Interviewer: The target is a specialized RNA polymerase sigma subunit from Pseudonocardiaceae, possibly just one domain, and the binder is a nanobody.

Target sequence: MSYTVDVSRADKVWHVHVVEIDRVTQARTLAEVPEMAIDLIYIMTGESDAALDVEVDLPETAAKHLAEARRLRRVESEARSAAATELREAAVELKRQGLSMRDLGDAIGVSHQRASQLTSGRT

Starting nanobody: QVQLVETGGGSVQAGDSLTLSCAASERTLSDYYMGWYRQVPGKEREPVAALNPSGDIANYADSVEGRFTISRDNAKNTMYLRMSSLKPEDTAVYYCAAIERSRRGTYTDYWGQGTQVTVSS

The predicted pose of the binder on its target:
Amino acid sequence: MSYTVDVSRADKVWHVHVVEIDRVTQARTLAEVPEMAIDLIYIMTGESDAALDVEVDLPETAAKHLAEARRLRRVESEARSAAATELREAAVELKRQGLSMRDLGDAIGVSHQRASQLTSGRT
Amino acid sequence: QVQLVETGGGSVQAGDSLTLSCAASERTLSDYYMGWYRQVPGKEREPVAALNPSGDIANYADSVEGRFTISRDNAKNTMYLRMSSLKPEDTAVYYCAAIERSRRGTYTDYWGQGTQVTVSS
Repeated sequence: MSYTVDVSRADKVWHVHVVEIDRVTQARTLAEVPEMAIDLIYIMTGESDAALDVEVDLPETAAKHLAEARRLRRVESEARSAAATELREAAVELKRQGLSMRDLGDAIGVSHQRASQLTSGRT
Repeated sequence: QVQLVETGGGSVQAGDSLTLSCAASERTLSDYYMGWYRQVPGKEREPVAALNPSGDIANYADSVEGRFTISRDNAKNTMYLRMSSLKPEDTAVYYCAAIERSRRGTYTDYWGQGTQVTVSS
């Protein structure tokens, strides 16, 4: 059975509410939350290894910053992928012009082993 | 290894109060979820009350909420169940339990021998 675990900050601890059984516990850290919730479910129902859907209630300002950080990380990932594509295109063009793998690697700033990988069609 | 001994059971009338005690051999009660369970012959053992390891959050079965209170005295290494407004339906063998979760996510339950509580109407 899957359980909804609502988590919120209360002073120095995390308040942990297991919705379907309407019972509470606490955790010192967010990392402890799954274990504390599973233990509470076991104690109150006898179910072991319950599946959890953990929802952490963050302050709105923190939630906004976190959402923006995630967006920027996605942009970074896309840019890294695009840069890798451009590097590969450069390597392929230099190989077509007849550069050795050593010279090709030196020209684009990678090892000759990596240069060979870039020009073999390997992604 | 935890050894648990329940005391305080007995026969009472409906509406009476009774306090159960659970003495533990282990001096670190704060390492376990501790609780009271009860069993009526022919039925499964059911949770009554549980106390988290830090001792500041208690959970109760709906049938006893508002009437029973779980508590712990770490200096005496003893857990209590204060039962008030007892009903015939509370008649059962009451067990003290200590519950430990391994790092692999399995549980080890340590049980006492049980103490009989009988509530006459």

Where is the site?

Designer: It spans the target's strand from R23 to A27, its helix from E32 to M44, and nearby loops. Numbering is sequential along each chain, not by antibody convention. Every structure and binding effect here is computed rather than measured.

Interviewer: The binder's N59, in CDR2, touches target R23, L40 and M44 and hydrogen-bonds to the V24 backbone. Is N59K a downgrade from the starting design, our first parent?

Designer: Yes, a predicted downgrade. The variant has no reliable pose, so I can only suggest that lysine fits poorly beside the target's positive R23.

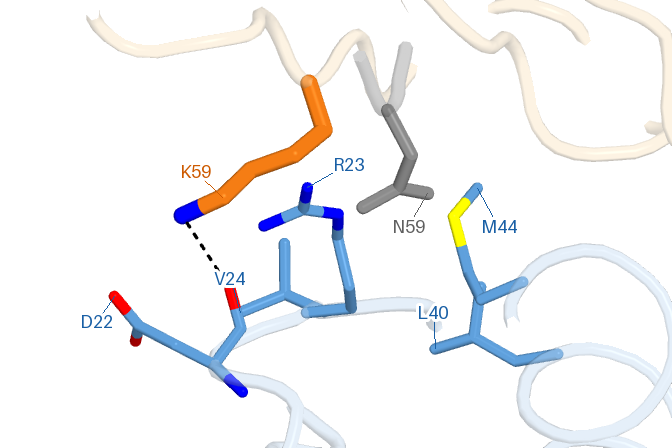
N59K near target R23, V24, L40 and M44, with the old side chain gray, the new one orange and target residues blue. The close-ups each come from a single predicted structure, whose polar contacts are dashed; the description keeps to bonds found in a majority of the models.

Interviewer: Y33, in the binder's CDR1, rests against target D39 and I43. Would you expect Y33I to help?

Designer: No, predicted engagement seems unaffected, so the parent stays. Isoleucine touches the same residues, suggesting the ring is dispensable.

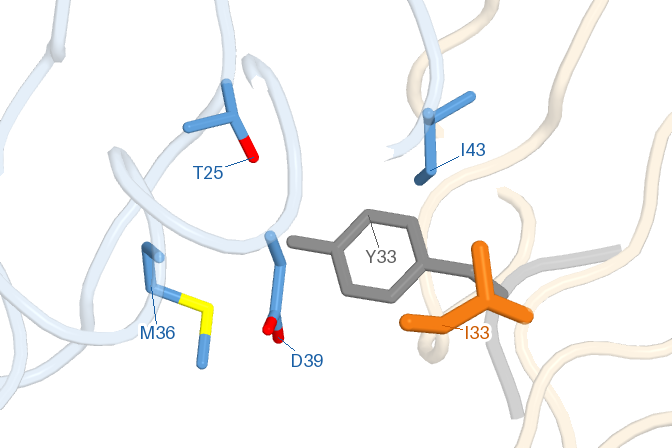
Y33I near target M36, D39 and I43.

Interviewer: Now Y33K with Y107R. The binder's Y107, in CDR3, hydrogen-bonds to target D39 and touches Y42 and S48. What do you predict?

Designer: Probably much stronger engagement, and this becomes the parent. K33 forms salt bridges with target E35 and D39 and lies against M36, while R107 rests on Y42. The binder's P53 also gains target M36, and its I99 gains D39 and I43. Positive charge plausibly suits this acidic helix, but neither mutation can take sole credit.

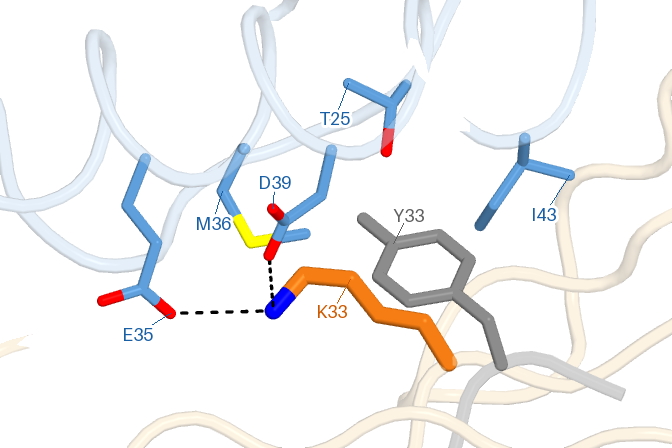
Y33K near target E35, M36, D39 and I43.

Interviewer: The binder's S54, in CDR2, hydrogen-bonds to target Q26. Is S54V an upgrade?

Designer: No, it's a predicted downgrade. Valine touches target Q26, A27 and R28 but cannot keep serine's bond. The binder's D56 also loses its bond to Q26, and its P53 leaves M36. Those losses may outweigh new bonds from binder N52 to target T25 and Q26.

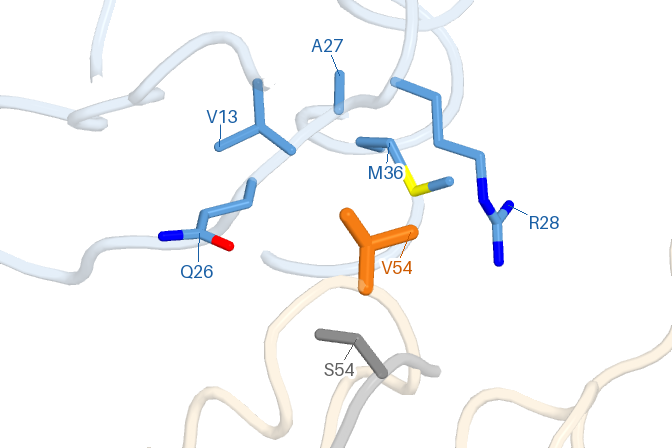
S54V near target Q26, A27 and R28.

Interviewer: In the parent, CDR2's N52 only grazes target T25 and Q26. How does N52M affect recognition?

Designer: Predicted recognition improves, so we carry it forward. Methionine reaches target T25 and L40, and the binder's A50 settles against I43 and M44. Nonpolar contact between strand and helix apparently outweighs losing the bonds from binder S54 and D56 to target Q26.

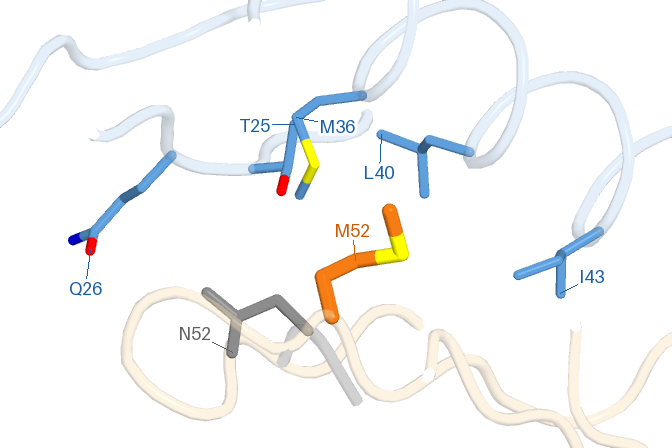
N52M near target T25, Q26 and L40.

Interviewer: The binder's S54 now just brushes target Q26, R28 and E32. Where does S54V stand against this parent?

Designer: Ahead in the predictions, and it becomes the parent. Valine again meets target Q26, A27 and R28, but this time there is no serine hydrogen bond to sacrifice. That probably explains the reversal: a mutation's value depends on its neighbors.

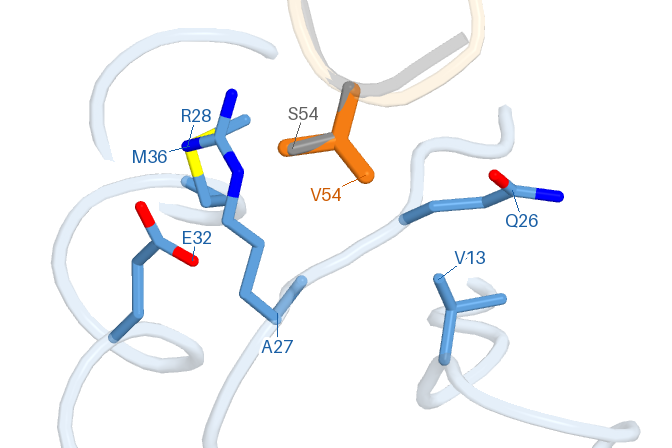
S54V near target Q26, A27, R28 and E32.

Interviewer: The binder's N59 still bonds to the target's V24 backbone, among R23, L40 and M44. Should N59W be considered a downgrade?

Designer: Yes, a large predicted downgrade. Tryptophan keeps target R23 and M44 but loses L40 and the backbone bond. The binder's A50 and framework Y37 also lose close contact with the helix, so the bulky ring may wedge the surfaces apart.

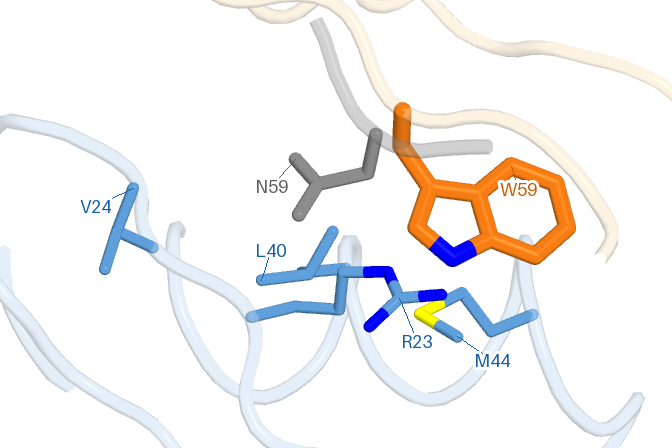
N59W near target R23, V24, L40 and M44.

Interviewer: The binder's G55, in CDR2, skims target Q26. Its R101, in CDR3, touches E35 and forms a salt bridge with D39. Would G55S with R101I help?

Designer: No, the pair is expected to hinder engagement severely, and no dependable pose emerges. Isoleucine cannot make the salt bridge, and serine could restrict a loop that needs glycine's flexibility. I can't separate those possibilities.

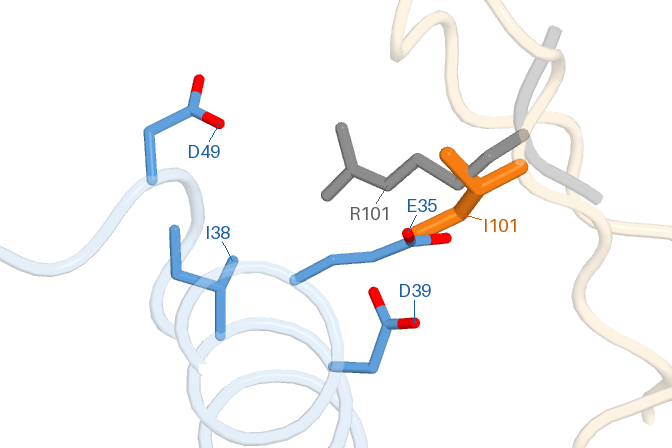
R101I near target E35, I38 and D39.

Interviewer: What is the likely consequence of N59I, replacing the binder's asparagine that bonds to target V24?

Designer: Probably weaker engagement. Isoleucine still touches target R23, L40 and M44, but the backbone bond disappears, along with a few neighboring contacts. Nonpolar contact alone seems insufficient here.

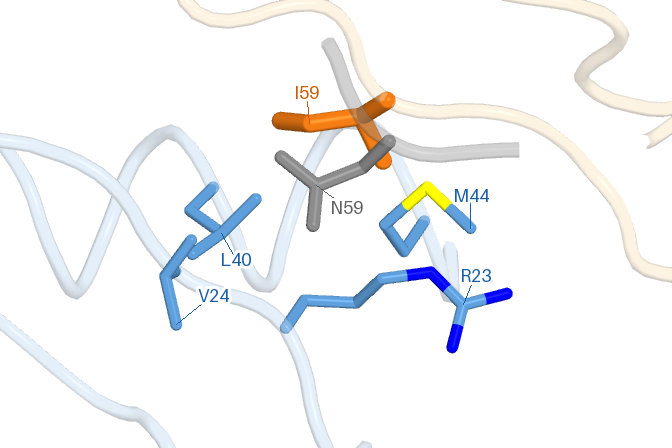
N59I near target R23, V24, L40 and M44.

Interviewer: Is G55H an upgrade, given the binder glycine's faint contact with target Q26?

Designer: No, it's a modelled downgrade. Histidine hydrogen-bonds to target Q26 and reaches V13, but the binder's V54 loses Q26 and A27, and its I57 loses T25. The new contacts seem to come at the neighbors' expense.

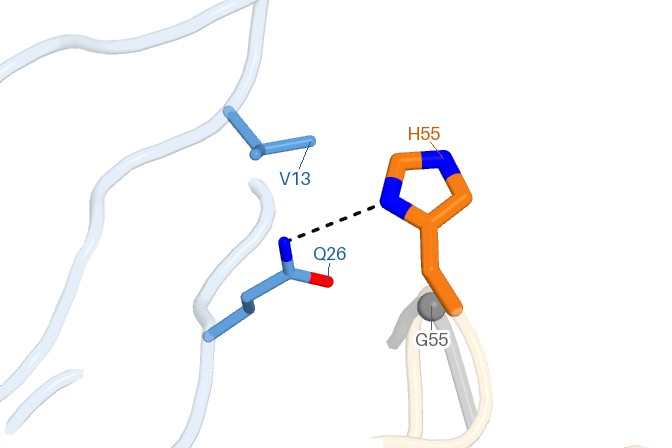
G55H near target V13 and Q26.

Interviewer: The binder's K33 pairs with target E35 and D39, and its V54 covers Q26 through R28. What do K33S and V54S together do to recognition?

Designer: Predicted recognition suffers. S33 hydrogen-bonds to target D39 but gives up the salt bridges and M36, while S54 keeps only Q26. Both mutations shorten the binder's reach, and either could contribute.

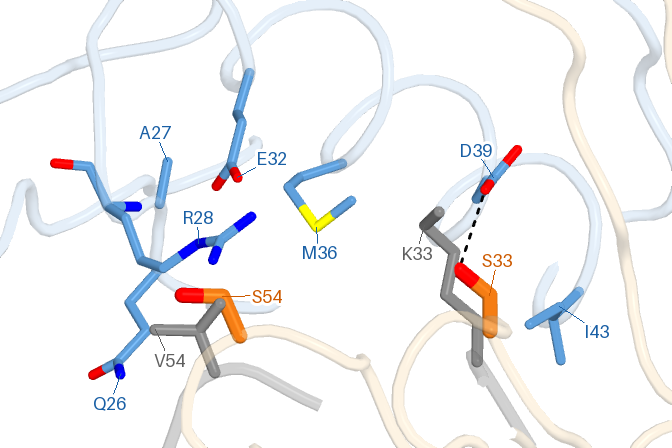
V54S and K33S near target Q26, A27, R28, M36 and D39.

Interviewer: R101K changes the binder arginine that touches target E35 and pairs with D39. Where does that variant stand?

Designer: Behind the parent, as predicted. Lysine keeps target E35 but loses the D39 salt bridge. The binder's R107 now pairs with D39 and D49, giving up a hydrogen bond to Y42. Position 101 seems to need arginine's reach and shape as well as its charge.

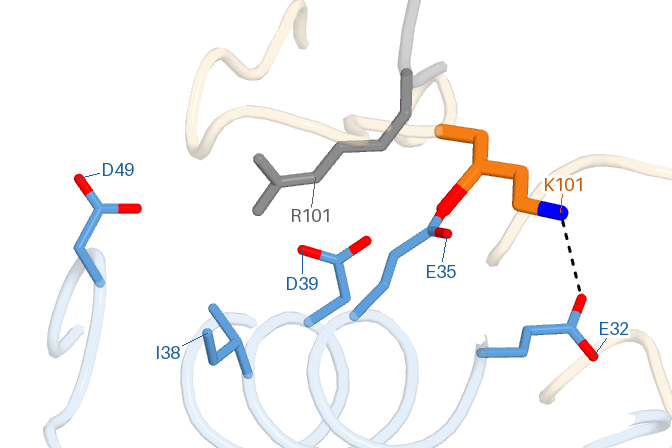
R101K near target E35, D39 and D49.

Interviewer: The binder's I57, in CDR2, lies along target V24, T25 and Q26, and its N59 bonds to V24. Is I57L with N59T a downgrade?

Designer: Yes, a computed downgrade. Leucine loses target V24. Threonine hydrogen-bonds to R23 but loses L40 and the V24 backbone bond. That fits a preference for asparagine, though leucine may share the blame.

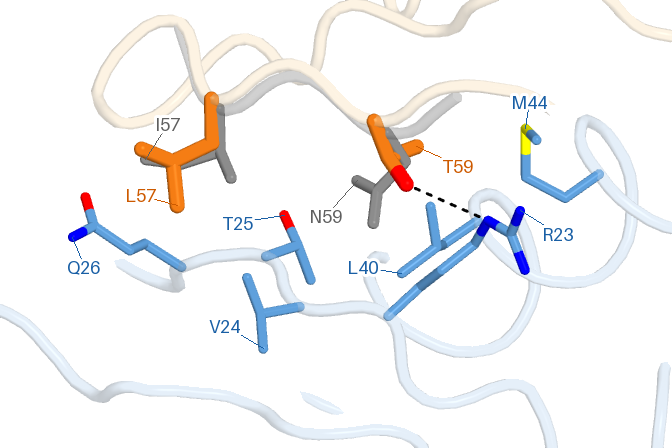
N59T and I57L near target R23, V24, T25, Q26 and L40.

Interviewer: In the parent, binder R107 rests against target Y42 and hydrogen-bonds to it and S48. Would you expect R107W to help?

Designer: No, it should greatly hinder engagement. Tryptophan touches target I38 and Y42 without those bonds, and the binder's K33 loses E35 and M36. The ring may shift how the binder sits on the helix.

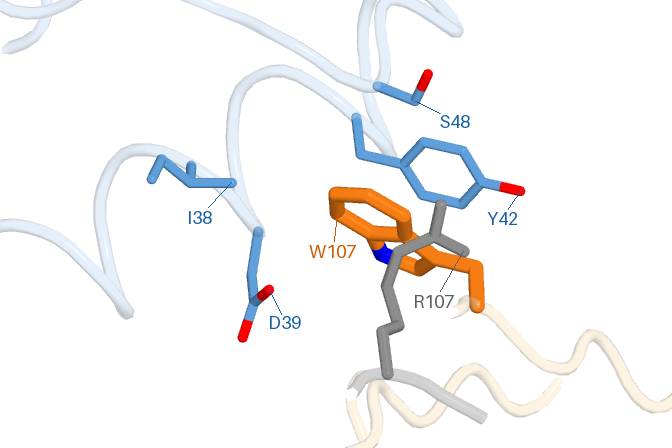
R107W near target I38, Y42 and S48.

Interviewer: Consider V54S with R107F, replacing the binder's valine against target Q26 through R28 and its arginine bonded to Y42 and S48. Your prediction?

Designer: Probably much weaker engagement. Serine scarcely reaches target Q26. Phenylalanine touches I38, D39, Y42 and S48 but makes no hydrogen bonds, and the binder's K33 again loses E35 and M36. The resemblance to tryptophan suggests a ring suits this spot less well than arginine, although V54S probably costs something too.

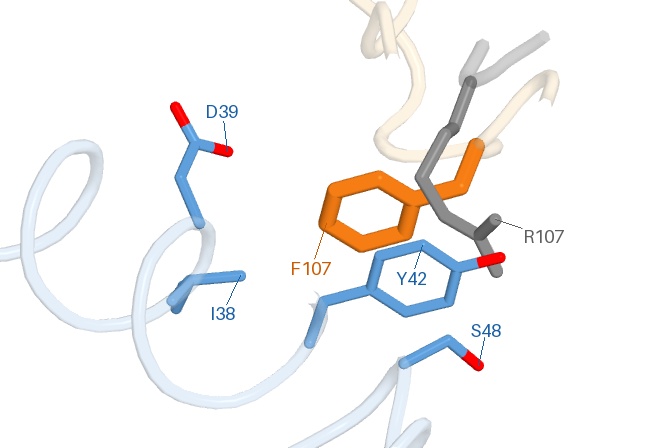
R107F near target I38, D39, Y42 and S48, with the old binder laid onto the new pose.

Interviewer: Which design comes out best overall?

Designer: The one carrying Y33K, N52M, S54V and Y107R. It is predicted to bind far better than the start, with a confidently modelled interface.

Its sequence: QVQLVETGGGSVQAGDSLTLSCAASERTLSDYKMGWYRQVPGKEREPVAALMPVGDIANYADSVEGRFTISRDNAKNTMYLRMSSLKPEDTAVYYCAAIERSRRGTRTDYWGQGTQVTVSS

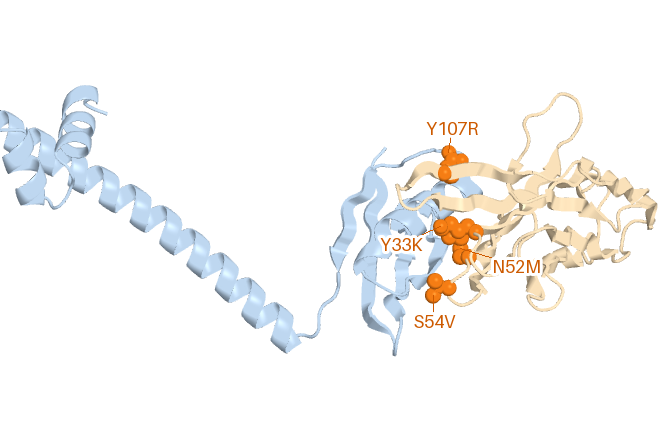
The whole final complex, with the target pale blue, the binder pale orange and side chains that differ from the start as orange spheres.

Interviewer: What does this target want from a binder?

Designer: The predictions favor positive side chains along the target's helix: binder K33 facing E35 and D39, R101 pairing with D39, and R107 hydrogen-bonding to Y42 and S48. Toward the strand, they favor nonpolar ones: binder M52 between target T25 and L40, and, with that methionine present, V54 against Q26 through R28. At binder position 59 they favor asparagine, which bonds to the target's V24 backbone.

Supporting contacts stay in place, with binder I57 along the strand, Y60 and D62 holding target R23, Y37, P47 and A50 around target I43 and M44, and I99 and D109 at target Y42.

The predictions argue against replacing the binder's N59 or R101, enlarging its G55, or swapping its R107 for an aromatic ring. Added contacts tend to lose out when they cost an existing salt bridge or dislodge well-placed neighbors.